Interviewer: What chemical problem does this site pose?

Designer: It is a patchwork. Exposed strands offer greasy side chains and a tryptophan, which want to be covered by something nonpolar. Among them sit an arginine and an aspartate, which want opposite charges, and loops rich in asparagine and glutamine, which want hydrogen-bonding partners. A binder has to satisfy all three at once.

Interviewer: The target is cytoplasmic alpha-amylase from Streptococcus, possibly a single domain of it, and the binder is a 70-residue miniprotein. Here are both sequences.

Target: MAYGEQNDYFDDANCIGWVRSGAENQSPIAVLISNDQENSKSMFVGQEWANQTFVDLLENHQGQVTIDEEGYGQFPVSAASVSVWAANTI

Starting binder: GRLIVIAFEMPLEESNIIVKVFEGLFKRSTVTELENFIIETGYDKDGEVILREIIDKKTGRATIILYFDN

Co-folded model of the target and the binder:
Amino acid sequence: MAYGEQNDYFDDANCIGWVRSGAENQSPIAVLISNDQENSKSMFVGQEWANQTFVDLLENHQGQVTIDEEGYGQFPVSAASVSVWAANTI
Amino acid sequence: GRLIVIAFEMPLEESNIIVKVFEGLFKRSTVTELENFIIETGYDKDGEVILREIIDKKTGRATIILYFDN
Repeated sequence: MAYGEQNDYFDDANCIGWVRSGAENQSPIAVLISNDQENSKSMFVGQEWANQTFVDLLENHQGQVTIDEEGYGQFPVSAASVSVWAANTI
Repeated sequence: GRLIVIAFEMPLEESNIIVKVFEGLFKRSTVTELENFIIETGYDKDGEVILREIIDKKTGRATIILYFDN
């Protein structure tokens, strides 16, 4: 995924998301929004992030997301809320 | 550069004011209409997203996501 590239996930009427790729030494940013129920969405952040954990920068969701070996995270969002995920690399 | 992300949720009328404040920074913008959302995306001169406004059609509230590079 090239720097600044954005991949949109608009496949659910009530839960949409996207991933913005990061530059060298920058985390990708994954955003998920629900207008009704809590939900989750598989979104690609890049294989270079495999086995790393992502956290919600807004602290609206307390869990962590571990990126799988294919470069996907299963990102959650609380009901009628937004979550913004970035790598917890420190 | 570190990327900093800020998110605000507000009524649509206030969201439109925030977008107007930042639209002078946009080189290009797009509007995407989905079934239950309207998304306005503002891009800088390098083609990178600097703002996205997400309007929830059911509630009339909006979320603004701002991207700061630094």

Designer: One caution: every structure and every effect here is computed, and nothing has been measured at the bench.

Interviewer: The first design puts phenylalanine in place of Glu35, aspartate in place of Asn36 and leucine in place of Phe37. What do the old residues do?

Designer: Glu35 and Asn36 sit in a loop, and Phe37 begins strand 3. Glu35 lies against the target's Ala13. Asn36 hydrogen-bonds to the backbone of Ala13 and to Asn14, while Phe37 covers target residues Asn14, Ile16 and Asn35. With all three changed, predicted affinity falls steeply, and the starting sequence remains the parent sequence. The model finds no dependable placement for the new side chains, so the contacts can't say which mutation does the harm.

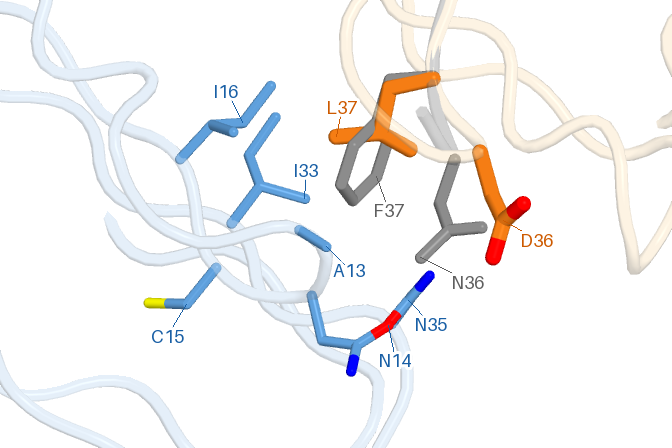
Leucine in place of Phe37 and aspartate in place of Asn36 (old side chains gray, new ones orange), laid onto the earlier pose near the target's Ala13, Asn14, Ile16 and Asn35 (blue). Dashes in these pictures mark polar contacts in a single prediction; the text goes by what most predictions agree on, which may be fewer bonds.

Interviewer: Next, serine in place of Lys58, alone.

Designer: Lys58 is in a loop, only grazing the target's Asn14 and Asn35. Predicted affinity is essentially unchanged, so the parent sequence stays. Serine makes no lasting contact. Little was there to lose, which probably explains the flat result.

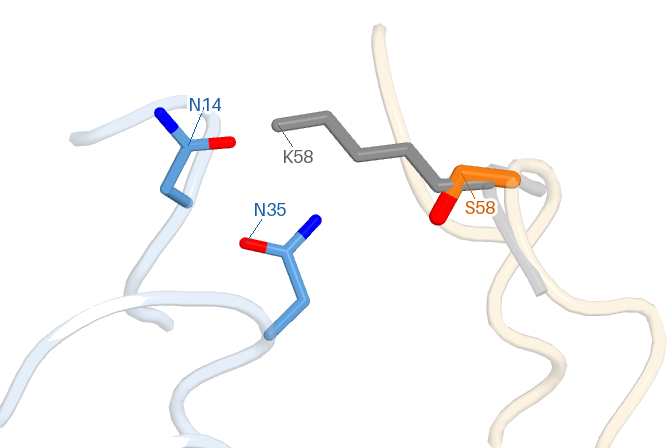
Serine in place of Lys58, with the target's Asn14 and Asn35.

Interviewer: Then a triple: tryptophan in place of Arg2, leucine in place of Val5, alanine in place of Leu34.

Designer: Arg2, near the start of the chain, brushes the target's Gln26. Val5, in strand 1, packs against Ile29 and Val84, and loop residue Leu34 covers Phe10 and Ile16. Predicted affinity is lower, and the parent sequence is kept. Trp2 finds no stable partner, Leu5 keeps only Val84, and Ala34 just grazes Phe10. Alanine's small size may cost some nonpolar cover, but the three mutations can't be separated.

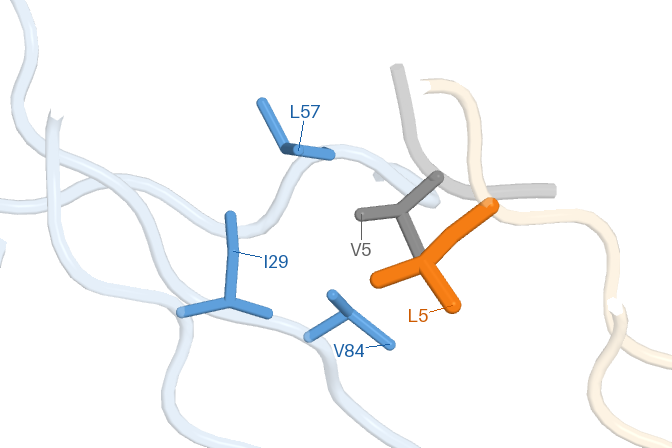
Leucine in place of Val5, with the target's Ile29, Leu57 and Val84.

Interviewer: What about valine in place of Ile54?

Designer: Ile54 is in strand 4, against the target's Trp18 and Ile33. Predicted affinity rises, and this design becomes the parent sequence. Val54 touches the same two residues, while the binder's Val49 now reaches Gln6 and Thr63 reaches Ile33. Perhaps the slightly smaller side chain lets its neighbors settle closer.

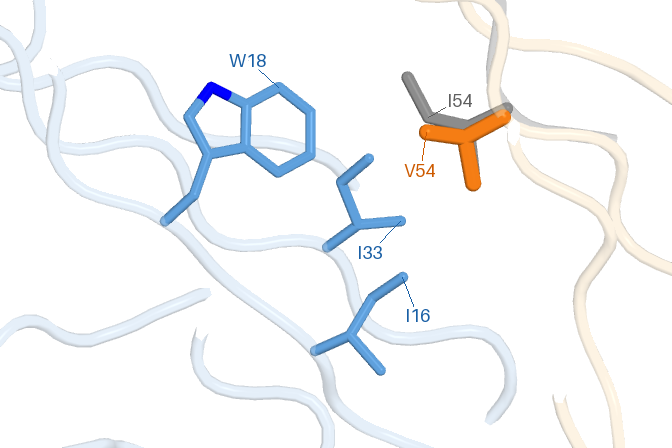
Valine in place of Ile54, with the target's Ile16, Trp18 and Ile33.

Interviewer: Now aspartate in place of Leu34, on that new parent.

Designer: Leu34 still covers the target's Phe10 and Ile16. With aspartate, predicted affinity falls. Asp34 holds no steady contact, and the whole binder is modelled in a different pose. A charged side chain is a poor substitute for a nonpolar one beside phenylalanine and isoleucine, which is the likely reason. The parent sequence stands.

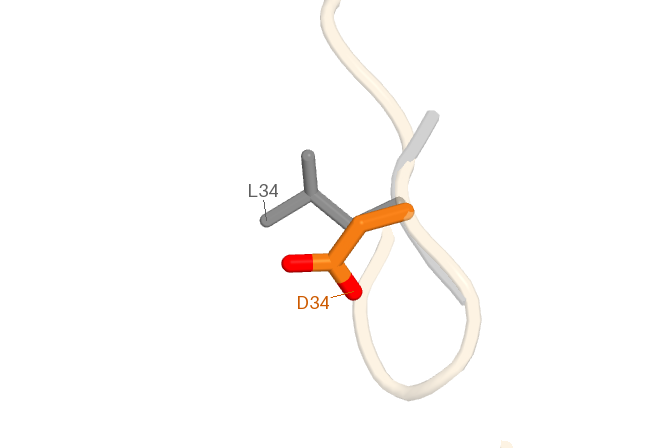
Aspartate in place of Leu34, with the old binder laid onto the new pose and no target residue close enough to draw.

Interviewer: The next design combines isoleucine in place of Val5, threonine in place of Glu9 and valine in place of Ile65.

Designer: Val5 rests on the target's Ile29 in this parent. Glu9, further along strand 1, has no steady contact, and Ile65 in strand 5 lies against Trp18. Predicted affinity is higher, and all three mutations are carried forward. Ile5 and Val65 keep their predecessors' partners, Thr9 lightly touches Val82, and the binder's Thr63 now packs there too. The swaps keep the nonpolar character at 5 and 65, but the gain can't be assigned to any one of them.

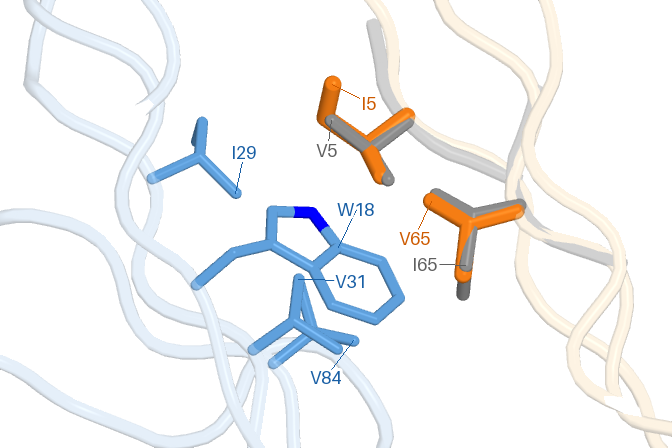
Valine in place of Ile65 and isoleucine in place of Val5, with the target's Trp18, Ile29, Val31 and Val84.

Interviewer: And tyrosine in place of Asp69?

Designer: Asp69 is in strand 5, near the end of the chain, hydrogen-bonded to the target's Tyr3. Predicted affinity rises again, giving a new parent sequence. Tyr69 gives up that bond and only skims Arg20 and Gln26. Elsewhere, the binder's Asp56 now packs on Asn35, and its Tyr67 hydrogen-bonds to Gln6. A large aromatic ring may simply offer more surface than aspartate, though such light contacts explain the gain only partly.

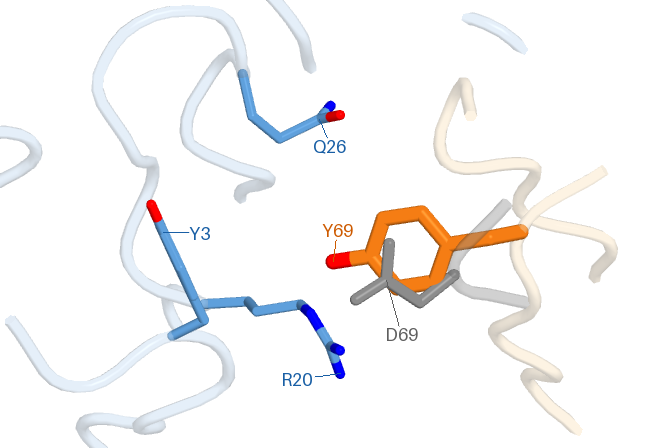
Tyrosine in place of Asp69, with the target's Tyr3, Arg20 and Gln26.

Interviewer: Asparagine in place of Asp56 comes next.

Designer: Asp56, in strand 4, lies against the target's Asn35. Predicted affinity barely moves, so the parent sequence stays. Asn56 keeps that packing and adds a hydrogen bond to the backbone of Asn35, but Val49 and Tyr67 lose their contacts with Gln6. Those gains and losses may cancel.

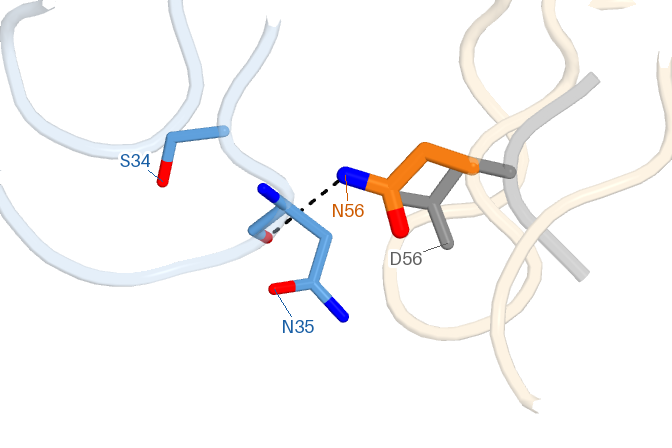
Asparagine in place of Asp56, with the target's Ser34 and Asn35.

Interviewer: Then glutamine in place of Leu3.

Designer: Leu3, in strand 1, packs on the target's Arg20 and Gln26, and its backbone hydrogen-bonds to Gln26. Predicted affinity drops, and the parent sequence is retained. Gln3 gains a hydrogen bond to Arg20 but loses the packing and the backbone bond, and the binder's Thr32 leaves Phe10. One polar bond seemingly doesn't repay the lost nonpolar cover.

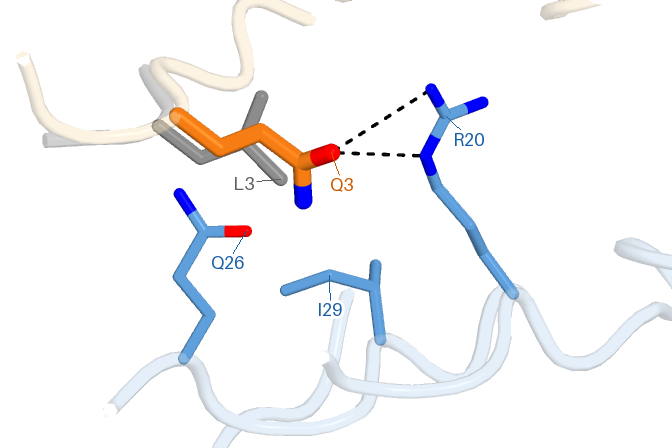
Glutamine in place of Leu3, with the target's Arg20, Gln26 and Ile29.

Interviewer: Another triple: leucine in place of Val49, tyrosine in place of Arg52, phenylalanine in place of Tyr69.

Designer: Val49, in a loop, touches the target's Gln6 and makes a backbone hydrogen bond to Arg20. Arg52, in strand 4, forms a salt bridge with Asp8 and packs on Trp18. Tyr69 skims Arg20 and Gln26. Predicted affinity falls sharply, and none of the three is kept. Leu49 packs on Arg20 without the backbone bond, Tyr52 contacts Gln6 and Trp18, and Phe69 only grazes Gln26. The binder's Glu48 also loses its salt bridge with Arg20. Losing two charge pairs probably hurts, though the blame can't be divided among the mutations.

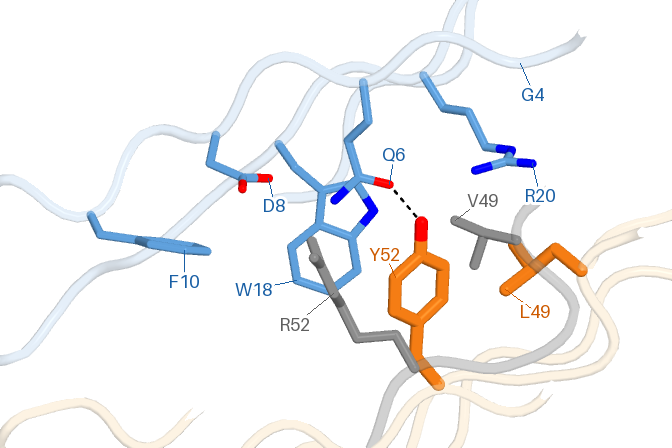
Tyrosine in place of Arg52 and leucine in place of Val49, with the target's Gln6, Asp8, Trp18 and Arg20 among the residues drawn.

Interviewer: Position 58 returns, with valine in place of Lys58.

Designer: In this parent, Lys58 hydrogen-bonds to the target's Asn14. Even so, predicted affinity holds level, and the parent sequence doesn't change. Val58 merely grazes Asn35. As with serine, the lysine's contact seems to be worth little.

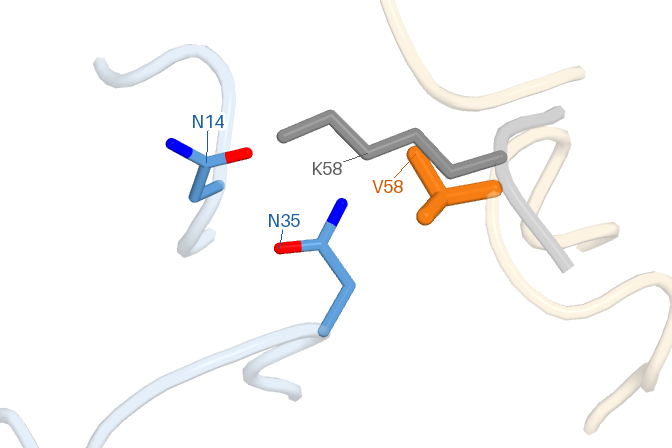
Valine in place of Lys58, with the target's Asn14 and Asn35.

Interviewer: Methionine in place of Phe37, methionine in place of Val49, leucine in place of Val54?

Designer: Phe37 covers the target's Asn14, Ile16 and Asn35. Val49 touches Gln6 and bonds to Arg20 through its backbone, and Val54 packs on Trp18 and Ile33. Predicted affinity is far lower, and the parent sequence survives. No trustworthy placement emerges for any of the new residues, so the contacts offer no explanation, even though all three replacements are nonpolar.

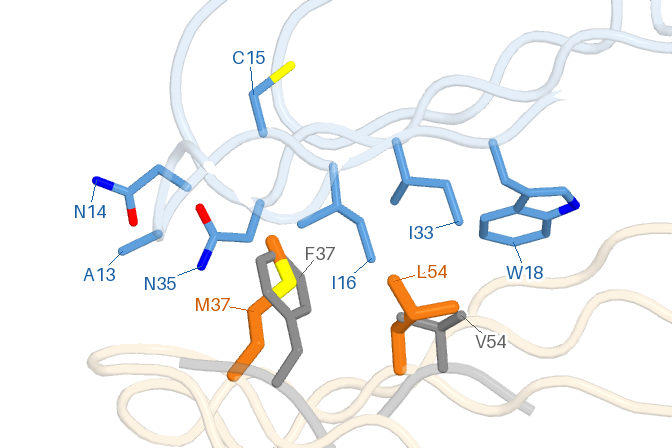
Methionine in place of Phe37 and leucine in place of Val54, with the target's Asn14, Ile16, Trp18, Ile33 and Asn35 among the residues drawn.

Interviewer: Next is methionine in place of Tyr67.

Designer: Tyr67, in strand 5, hydrogen-bonds to the target's Gln6 and Trp18 and packs on Arg20. Predicted affinity stays about where it was, and so does the parent sequence. Met67 loses both hydrogen bonds but packs on Trp18 and Arg20, while the binder's Tyr69 picks up Gln26. Nonpolar packing and the neighbor's new contact may make up for the lost bonds.

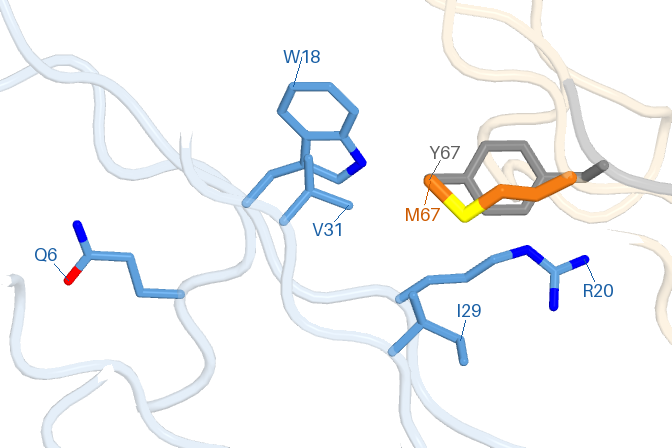
Methionine in place of Tyr67, with the target's Gln6, Trp18, Arg20, Ile29 and Val31.

Interviewer: What of tyrosine in place of Phe22?

Designer: Phe22 is in the helix, with no steady contact to the target. Predicted affinity shows no real change, and the parent sequence remains. Tyr22 doesn't reach the target either, which fits the neutral result.

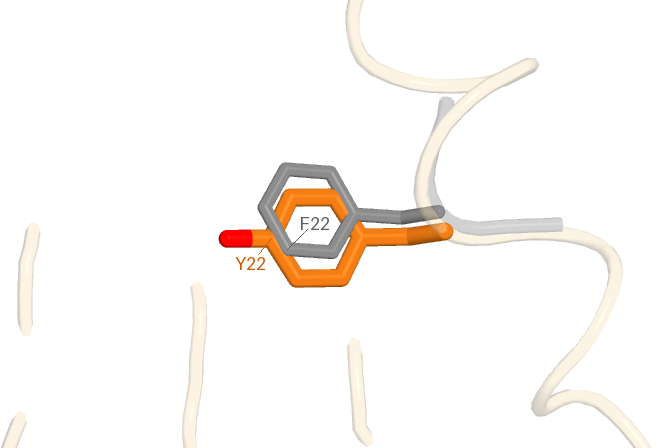
Tyrosine in place of Phe22, with no target residue close enough to draw.

Interviewer: Now tryptophan in place of Leu34, tyrosine in place of Phe37 and asparagine in place of Arg52.

Designer: Leu34 covers the target's Phe10 and Ile16, Phe37 covers Asn14, Ile16 and Asn35, and Arg52 pairs with Asp8 while packing on Trp18. Predicted affinity plunges, so the parent sequence holds. Yet Trp34 touches more, from Phe10 through Ala13 plus Ile16, and Tyr37 hydrogen-bonds to Asn35 and to the backbone of Ala13. Against that, Asn52 keeps Trp18 but loses Asp8, and the binder's Asn36 loses its hydrogen bonds to Ala13 and Asn14. Neutral asparagine can't replace arginine's charge, which may contribute, but the mutations aren't isolated.

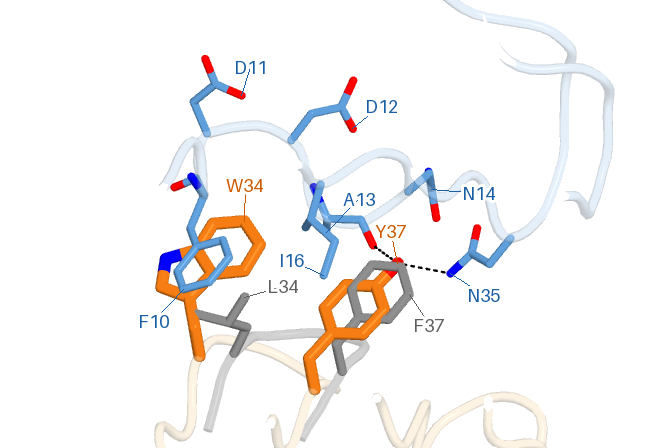
Tyrosine in place of Phe37 and tryptophan in place of Leu34, with the target's Phe10, Ala13, Asn14, Ile16 and Asn35 among the residues drawn.

Interviewer: Aspartate in place of Leu34 is tried again, on the current parent.

Designer: Leu34 has the same partners, the target's Phe10 and Ile16. This time predicted affinity is much lower, a heavier loss than on the earlier parent, and the mutation is dropped. The model gives no reliable placement for Asp34. The mismatch between a charge and a nonpolar patch remains the plausible reason.

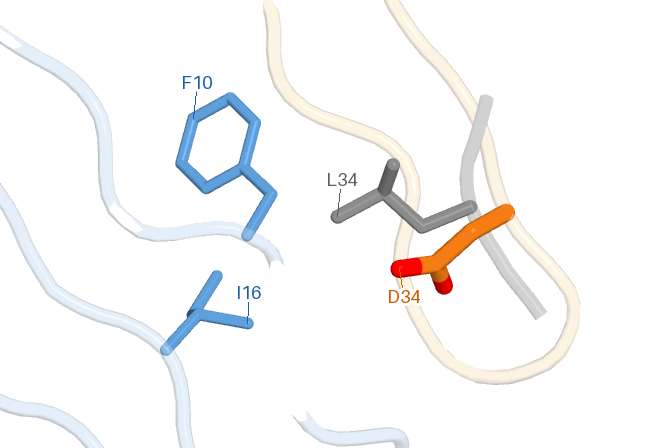
Aspartate in place of Leu34, laid onto the earlier pose near the target's Phe10 and Ile16.

Interviewer: Tyrosine in place of Leu3, valine in place of Ile5, proline in place of Leu34?

Designer: Leu3 packs on the target's Arg20 and Gln26, with its backbone bonded to Gln26. Ile5 rests on Ile29, and Leu34 on Phe10 and Ile16. Predicted affinity goes down, and the parent sequence is unchanged. Tyr3 keeps its predecessor's contacts and adds Ile29, Val5 stays on Ile29, and Pro34 loses Ile16. That last loss may matter, but the design can't prove it.

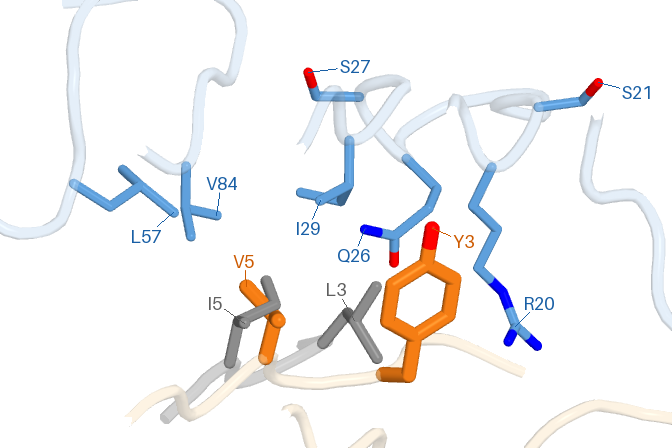
Tyrosine in place of Leu3 and valine in place of Ile5, with the target's Arg20, Gln26, Ile29 and Val84 among the residues drawn.

Interviewer: Then isoleucine in place of Gly1, tyrosine in place of Phe22 and asparagine in place of Asp56, together.

Designer: Gly1 and Phe22 have no steady contact in this parent, and Asp56 packs on the target's Asn35. Predicted affinity climbs, and the trio is adopted. Ile1 just brushes Ala23, Tyr22 stays clear of the target, and Asn56 again packs on Asn35 and hydrogen-bonds to its backbone. The binder's Arg2 now packs on Gln26, Phe37 on Ser34 and Tyr69 on Tyr3. The mutations at 22 and 56 are each neutral alone, so the gain may come from Ile1 or from the combination.

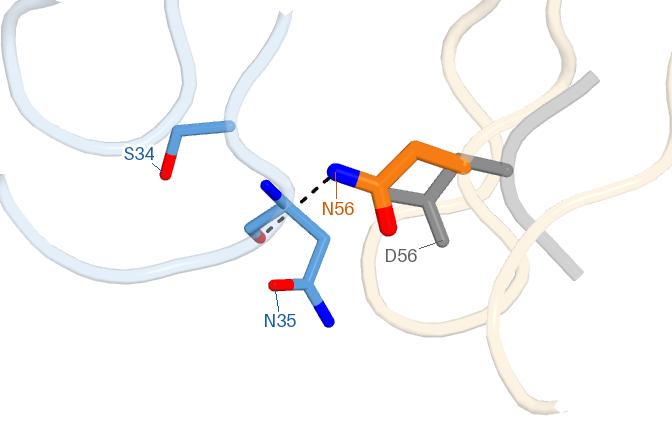
Asparagine in place of Asp56, with the target's Ser34 and Asn35.

Interviewer: Where does that leave the sequence?

Designer: This latest design is the best of all, with predicted affinity far higher than at the start.

Final binder: IRLIIIAFTMPLEESNIIVKVYEGLFKRSTVTELENFIIETGYDKDGEVILREVINKKTGRATIVLYFYN

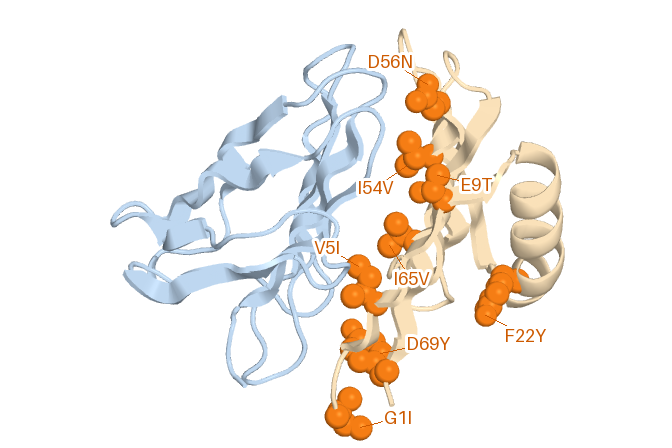
The whole final complex, with the target pale blue, the binder pale orange and the side chains that differ from the start shown as orange spheres.

Interviewer: So what does this target want from a binder?

Designer: The predictions favor a nonpolar face with a few well-placed charges. Leu3 should stay nonpolar, since glutamine alone lowers predicted affinity. Leu34 needs a nonpolar side chain over Phe10 and Ile16: aspartate fails on two parents, while alanine, proline and tryptophan appear only in losing combinations. Branched side chains suit positions 5, 54 and 65, facing Ile29, Trp18 and Ile33. Only valine at 54 is shown to help by itself.

Phe37 is best left as an aromatic without a hydroxyl, with some doubt, because leucine, methionine and tyrosine there all come with other mutations. The same doubt covers Arg52, whose positive charge faces Asp8, and Asn36, whose polar side chain serves the Ala13 and Asn14 loop. Glu48, opposite Arg20, is never varied, but its salt bridge is worth keeping. At 69, tyrosine beats aspartate.

Positions 22, 56, 58 and 67 tolerate the single changes tried, so they offer room for adjustment. What the predictions warn against is a charge at 34, a polar side chain at 3, and changing several contact residues at once, which can cost a lot and teach little.